# Remodelling a minibinder against a VapC45 PIN-like domain

The surface covered by this binder was a largely helical patch on the VapC45 PIN-like domain-containing protein from Hyphomicrobiales. Two stretches, far apart in sequence, came together there, presenting alanines, prolines and larger aliphatic side chains alongside several arginines.

Target sequence: MKLLVDHNLSPAIARALQPLYPDHTFQALKDRFPPDTSDVDWMTELDRESGWAVLTKDLRIQSRPHERLALDRSKIVFFFLEGAWRKYSVPEAAARLIRLVPLMAKTVDIADRGRFALPINAGSKLRPHRD

Starting binder, 63 residues: MKKKKDDDDEEFLELLEALDVILEALEKIAKEHDNDDDEFKKLKKRAYEYKKKEKEKYRKRKQ

A model of the two together, with the target as the first chain:
Amino acid sequence: MKLLVDHNLSPAIARALQPLYPDHTFQALKDRFPPDTSDVDWMTELDRESGWAVLTKDLRIQSRPHERLALDRSKIVFFFLEGAWRKYSVPEAAARLIRLVPLMAKTVDIADRGRFALPINAGSKLRPHRD
Amino acid sequence: MKKKKDDDDEEFLELLEALDVILEALEKIAKEHDNDDDEFKKLKKRAYEYKKKEKEKYRKRKQ
């Protein structure tokens, strides 16, 4: 799995996960792309390769008609930190994500796109993200 | 001035805190479930070694 951590999340999440799962790639959007990179541009770049996913709190491009088309055509899996995730500090979110990496990797292996809400408990199932 | 200097210090502290919470969580899981499987052992070892490495990198930057 190749996971991009969106700019609305701390780069520390990607940096903490990477050495713990050396067979996966974890990159912060802030570390990989210039700060002026548009959502369409970094999604287009990720779409050049298979196996990319994005971790985000929200994806504002979903509500932008011009850019929504690029999102809908992308072969990218999105994992959303919704609801109960909002109360966790960066360190606690990172600690919970450690147990979810296998579920996320399995999802990326079997789906070429989709938008999913991540559960807070490792034993729970993924659910479709609602716009 | 490059904003990377000040951001690096804040991001370093945030990374250390994340690794501390991860290590604590892994220890709690092992206690609660009598769980000593190879996956948790590997994750703990990797987290500890990475924390040590990042501390050393930070110390060298302060010299």

All structures and outcomes described here came from computational predictions of the interface, and none was measured.

In the starting model, the binder's first helix ran from target Ser10, Ala12, Arg15 and Ala16 past Pro91 to Arg99. Its second helix covered target Pro19 to Pro22. Each round made substitutions in the best design so far, called the parent sequence.

## Round 1: Glu14 to Asp

The Glu14 to Asp variant was predicted to bind less avidly than the parent sequence. On the first helix, Glu14 had hydrogen-bonded to target Ser10 and rested against target Ala12 and Val90, whereas the variant could not be placed reliably. Aspartate keeps the charge but is one methylene shorter, so reach probably mattered. Glu14 stayed.

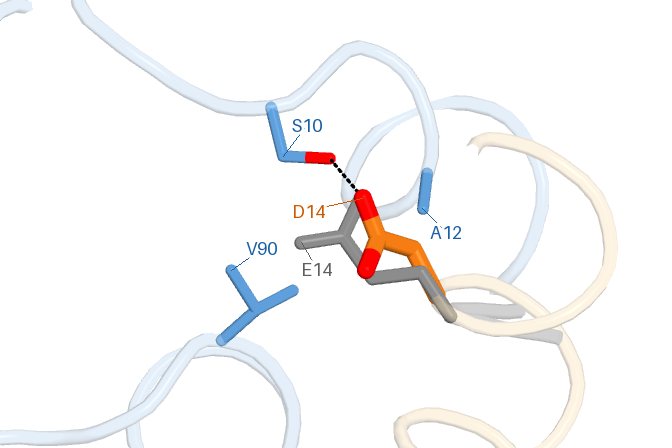
Binder Glu14 (gray) to Asp (orange), with target Ser10, Ala12 and Val90 in blue. Throughout, dashed lines are the polar contacts of just the one model drawn; the text goes by what most predictions agree on, which may be fewer bonds.

## Round 2: Tyr50 to Phe and Lys62 to Leu

Relative to the parent sequence, Tyr50 to Phe with Lys62 to Leu seemed to leave modelled complex formation unaffected. Both lay on the second helix. Phenylalanine met target Pro19 as tyrosine had, suggesting that the hydroxyl was dispensable here, while position 62 had no lasting contact in either form. Binder Val21 also picked up target Ala95, but the pair was not kept.

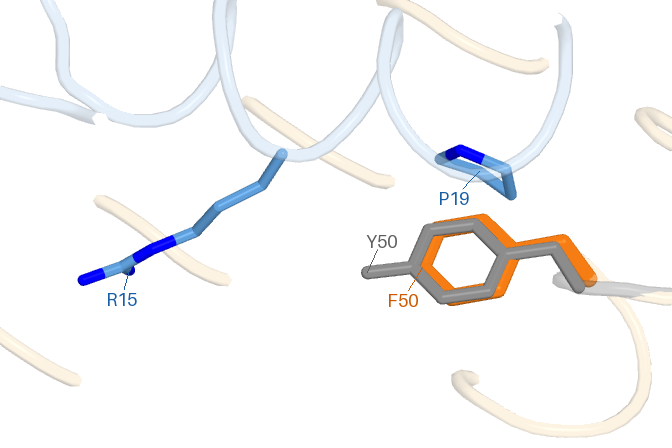
Binder Tyr50 to Phe, with target Arg15 and Pro19.

## Round 3: Ala25 to Glu

Ala25 to Glu left the binder's predicted hold far tighter. Alanine, on the first helix, had only grazed target Ala95. Glutamate lay along target Ala95 and Arg99 and formed a salt bridge with the arginine. Binder Glu32 now paired with Arg99 too, and binder Val21 reached Ala95. The longer side chain apparently filled vacant space while delivering a complementary charge. This variant became the parent sequence.

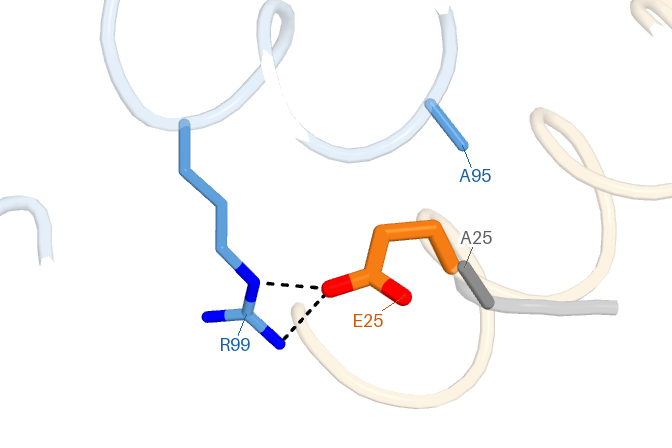
Binder Ala25 to Glu, with target Ala95 and Arg99.

## Round 4: Glu17 to Trp

For the Glu17 to Trp variant, computed binding strength fell sharply. Glu17 had leaned from the first helix onto target Pro91, and with tryptophan no dependable binding arrangement emerged. Aromatic rings often sit well against proline, but the indole may have been too bulky here. The substitution was dropped.

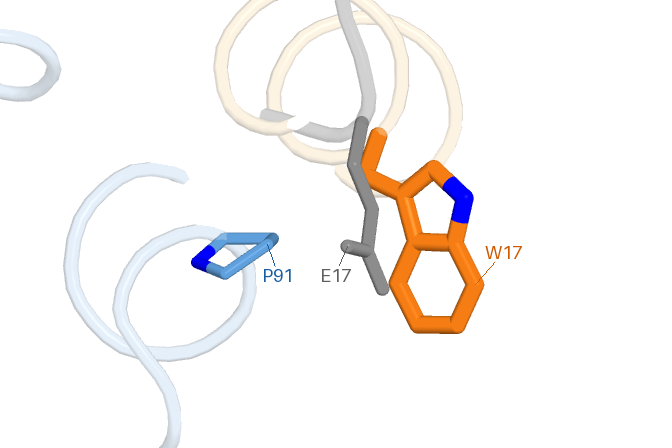
Binder Glu17 to Trp, with target Pro91.

## Round 5: Tyr50 to Met

The predicted effect of Tyr50 to Met was a large reduction in target engagement. Tyrosine had covered target Pro19, while the methionine variant's position on the target was uncertain. Since phenylalanine had been tolerated, the likely requirement was a flat ring against the proline, which a flexible thioether chain cannot supply. Tyr50 remained.

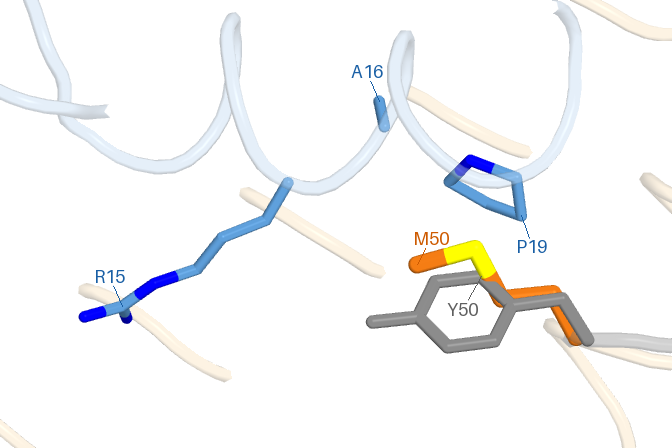
Binder Tyr50 to Met, with target Arg15, Ala16 and Pro19.

## Round 6: Glu25 to Val and Tyr50 to Met

The variant combining Glu25 to Val with Tyr50 to Met was expected to bind far less avidly than the parent sequence. It gave no trustworthy model of the complex and was discarded. Valine could not reproduce the salt bridge to target Arg99, but methionine alone had already been very damaging opposite target Pro19, so valine's share could not be separated out.

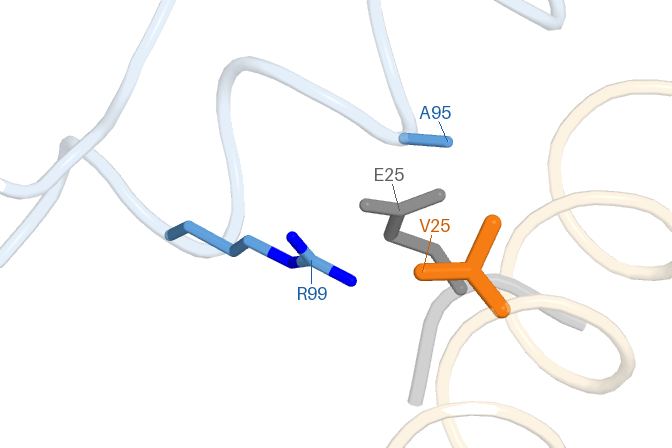
Binder Glu25 to Val, with target Ala95 and Arg99.

## Round 7: Glu11 to Asp and Ile29 to Thr

Together, Glu11 to Asp and Ile29 to Thr strongly disfavored complex formation in the prediction. Early in the first helix, the salt bridge from Glu11 to target Arg15 dwindled to a glancing contact. Further along, Thr29 hydrogen-bonded to target Arg99 where isoleucine had packed against it. Binder Glu25 also lost its packing against target Ala95 and Arg99, and binder Glu32 lost its salt bridge.

The new hydrogen bond may have drawn Arg99 out of a better arrangement, although either substitution could have caused the decline. Neither was kept.

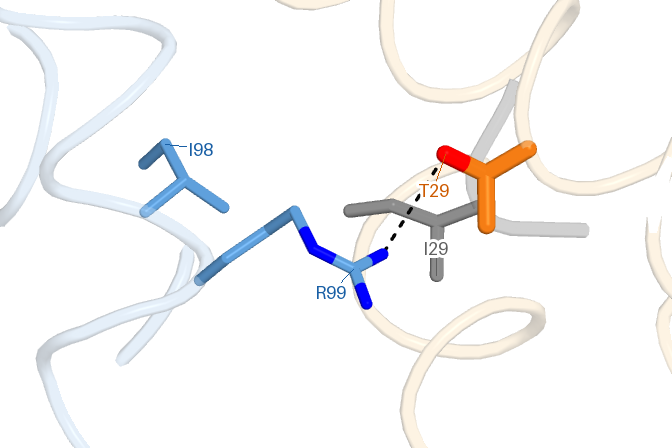
Binder Ile29 to Thr, with target Ile98 and Arg99.

## Round 8: Leu43 to Ala and Ala47 to Glu

Leu43 to Ala with Ala47 to Glu left the modelled hold far looser. These second-helix residues had both touched target Leu20, with Leu43 also reaching target Tyr21, and the variant had no well-defined placement. One change removed hydrophobic bulk and the other brought a charge toward a leucine. Either could have spoiled this patch, and both were set aside.

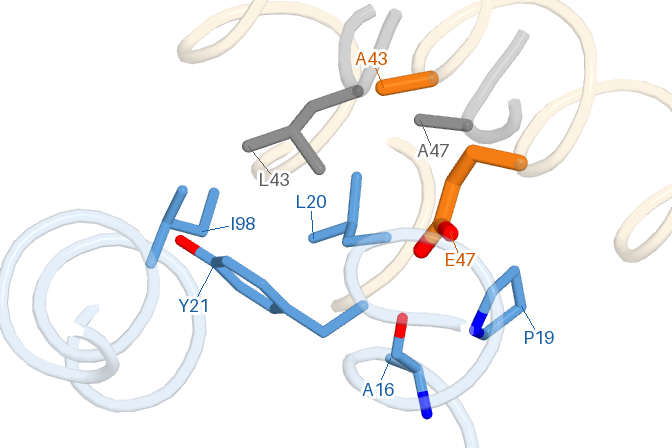
Binder Leu43 to Ala and Ala47 to Glu, with target Ala16, Pro19, Leu20, Tyr21 and Ile98.

## Round 9: Val21 to Ala

With Val21 to Ala, predicted binding strength grew. Valine, midway along the first helix, had contacted target Pro91 and Ala95, and alanine retained only Pro91. Binder Ile22 exchanged target Ala95 for Ala16, while binder Ala18 eased away from Pro91. These contacts did not readily explain the gain, though a smaller side chain may have let the helix settle more comfortably. Ala21 joined Glu25 in the parent sequence.

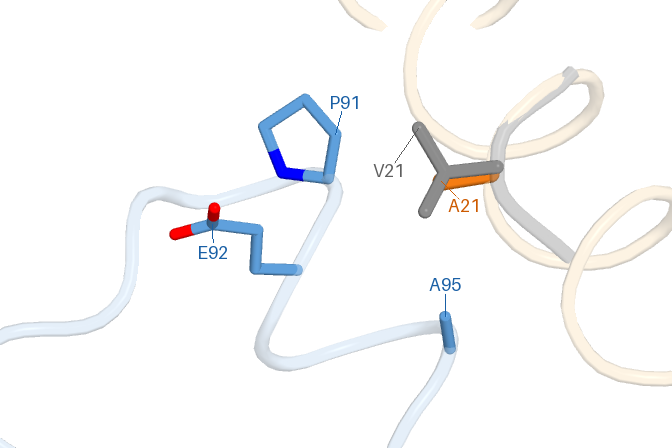
Binder Val21 to Ala, with target Pro91, Glu92 and Ala95.

## Round 10: Arg46 to Met

Arg46 to Met greatly reduced computed target engagement. From the second helix, methionine still lay against target Leu20 and Pro22, but it could not donate arginine's hydrogen bond to the Leu20 backbone. Binder Leu43 also lost touch with target Tyr21. The hydrogen bond probably positioned this helix in a way that nonpolar contact alone could not, and Arg46 stayed.

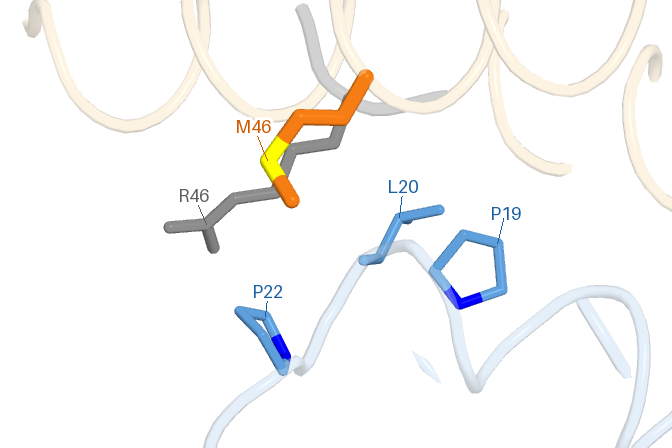
Binder Arg46 to Met, with target Pro19, Leu20 and Pro22.

## Round 11: Leu15 to Ser

The Leu15 to Ser variant was predicted to bind much less avidly than the parent sequence. Leucine had extended from the first helix over target Arg15 and Ala16, whereas serine met only Ala12. A new salt bridge between binder Glu11 and target Lys30 did not make up the difference. Lost hydrophobic coverage was the likely cause, and Leu15 was retained.

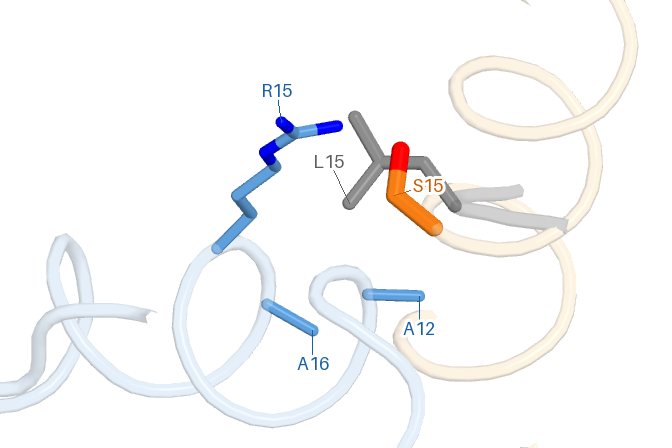
Binder Leu15 to Ser, with target Ala12, Arg15 and Ala16.

## Round 12: Glu25 to Asp

Relative to the parent sequence, Glu25 to Asp appeared to disfavor modelled complex formation severely. Aspartate preserved the salt bridge to target Arg99 but gave up the packing against it and Ala95. Binder Glu32 lost its own bridge, and binder Ile22 shifted from target Ala16 to Leu20 and Ala95. Charge alone thus seemed insufficient, with glutamate's extra methylene probably supplying both contact surface and spacing. Glu25 stayed.

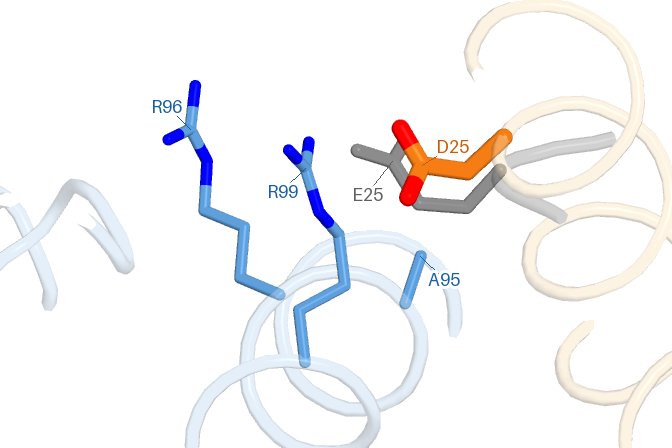
Binder Glu25 to Asp, with target Ala95, Arg96 and Arg99.

## Round 13: Ala18 to Val and Phe40 to Thr

Ala18 to Val with Phe40 to Thr tightened the predicted hold. On the first helix, Ala18 had merely brushed target Ala16, Pro91 and Ala94, while valine nestled against Ala16, Val90 and Pro91. Position 40, on the second helix, made no persistent target contact before or after. Binder Tyr50 gained a hydrogen bond to the backbone of target Arg15, although binder Glu17 drew back from Pro91 and Ile22 from Ala16.

Better filling of a small hydrophobic hollow was a plausible explanation, but valine was never tested alone. Both substitutions entered the parent sequence.

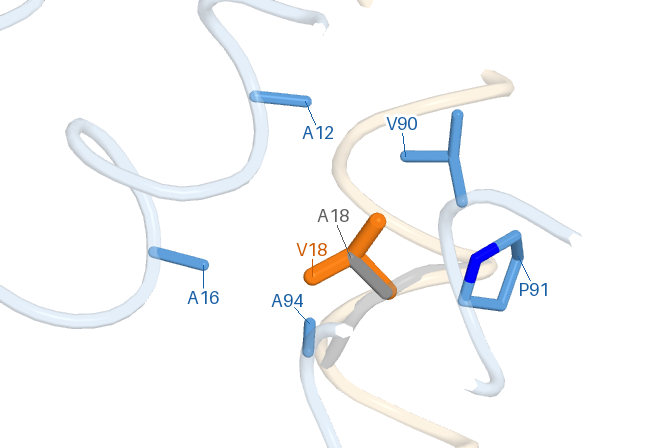
Binder Ala18 to Val, with target Ala12, Ala16, Val90, Pro91 and Ala94.

## Round 14: Glu17 to Met and Asn35 to Tyr

For Glu17 to Met with Asn35 to Tyr, expected binding strength remained about the same. Methionine restored close contact with target Pro91, which glutamate now only skimmed, and binder loop position 35 engaged the target in neither form. The extra packing brought no evident net benefit, so the pair was not carried forward.

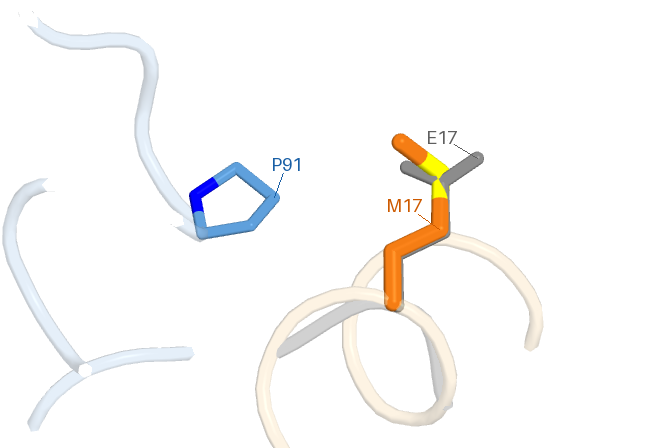
Binder Glu17 to Met, with target Pro91.

## Round 15: Glu24 to Ala

After Glu24 to Ala, predicted target engagement was comparable to that of the parent sequence. Despite adjoining Glu25 on the first helix, neither side chain held a contact with the target, which probably explained the tolerance. Binder Glu17 returned to target Pro91 without apparent gain, and the parent sequence stood.

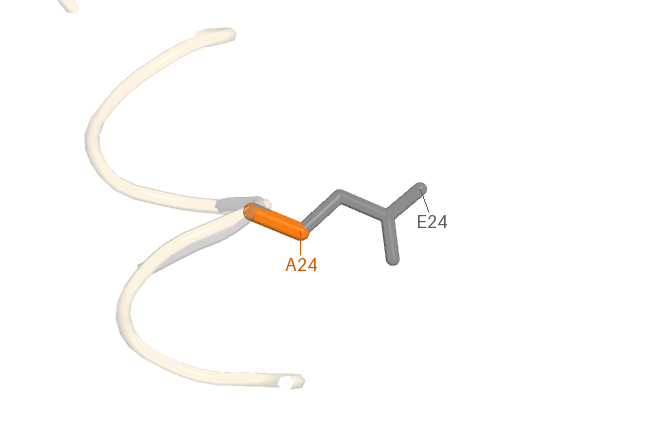
Binder Glu24 to Ala, with no target residue near enough to be drawn.

## Round 16: Lys53 to Gln

The Lys53 to Gln variant was expected to bind about as well as the parent sequence. Neither residue at this second-helix position contacted the target consistently, so the positive charge seemed to contribute little. The substitution was not adopted.

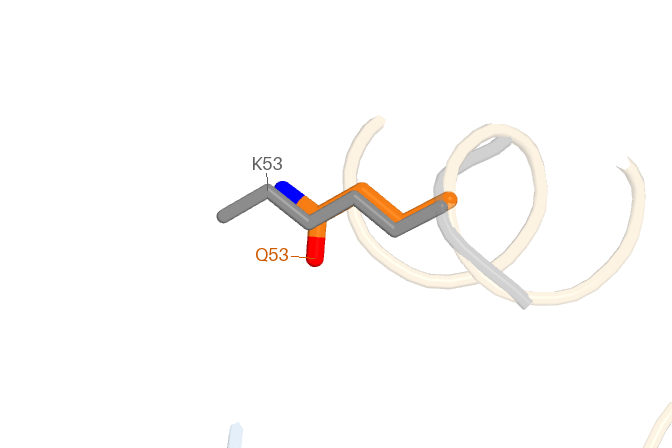
Binder Lys53 to Gln, with no target residue close enough to show.

## The best design and what this target wanted

The best design came from round 13 and carried Ala18 to Val, Val21 to Ala, Ala25 to Glu and Phe40 to Thr. Its interface was modelled with confidence, and it was predicted to bind far better than the starting design.

Final binder: MKKKKDDDDEEFLELLEVLDAILEELEKIAKEHDNDDDETKKLKKRAYEYKKKEKEKYRKRKQ

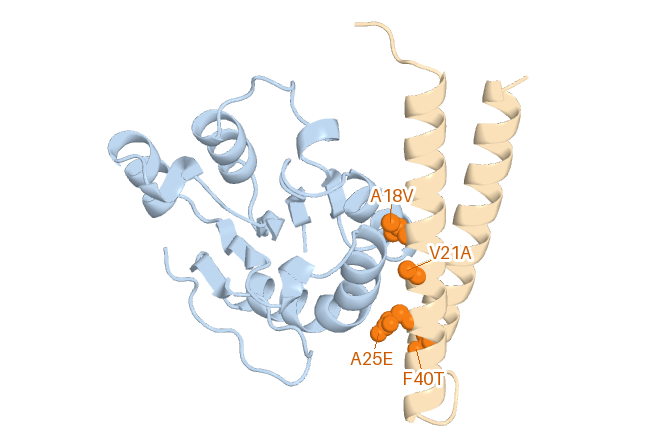
The whole final complex, with the target pale blue, the binder pale orange and the side chains that differ from the start as orange spheres.

On the binder's first helix, the predictions favored long acidic side chains flanking a closely fitted hydrophobic centre. Glu14 reached target Ser10, while Glu25, accompanied by Ile29 and Glu32, engaged target Arg99. Between them, binder Leu15, Leu19 and Ile22 covered nonpolar surface, with a small alanine preferred at 21 and probably valine at 18.

On the second helix, they favored nonpolar Leu43 and Ala47 (tested only together) over target Leu20, Arg46 as a hydrogen-bond donor to that residue's backbone, and an aromatic ring at 50 against target Pro19. They argued against shortening binder Glu14 or Glu25 to aspartate, placing a small polar residue at 15 or tryptophan at 17, and substituting methionine at 46 or 50.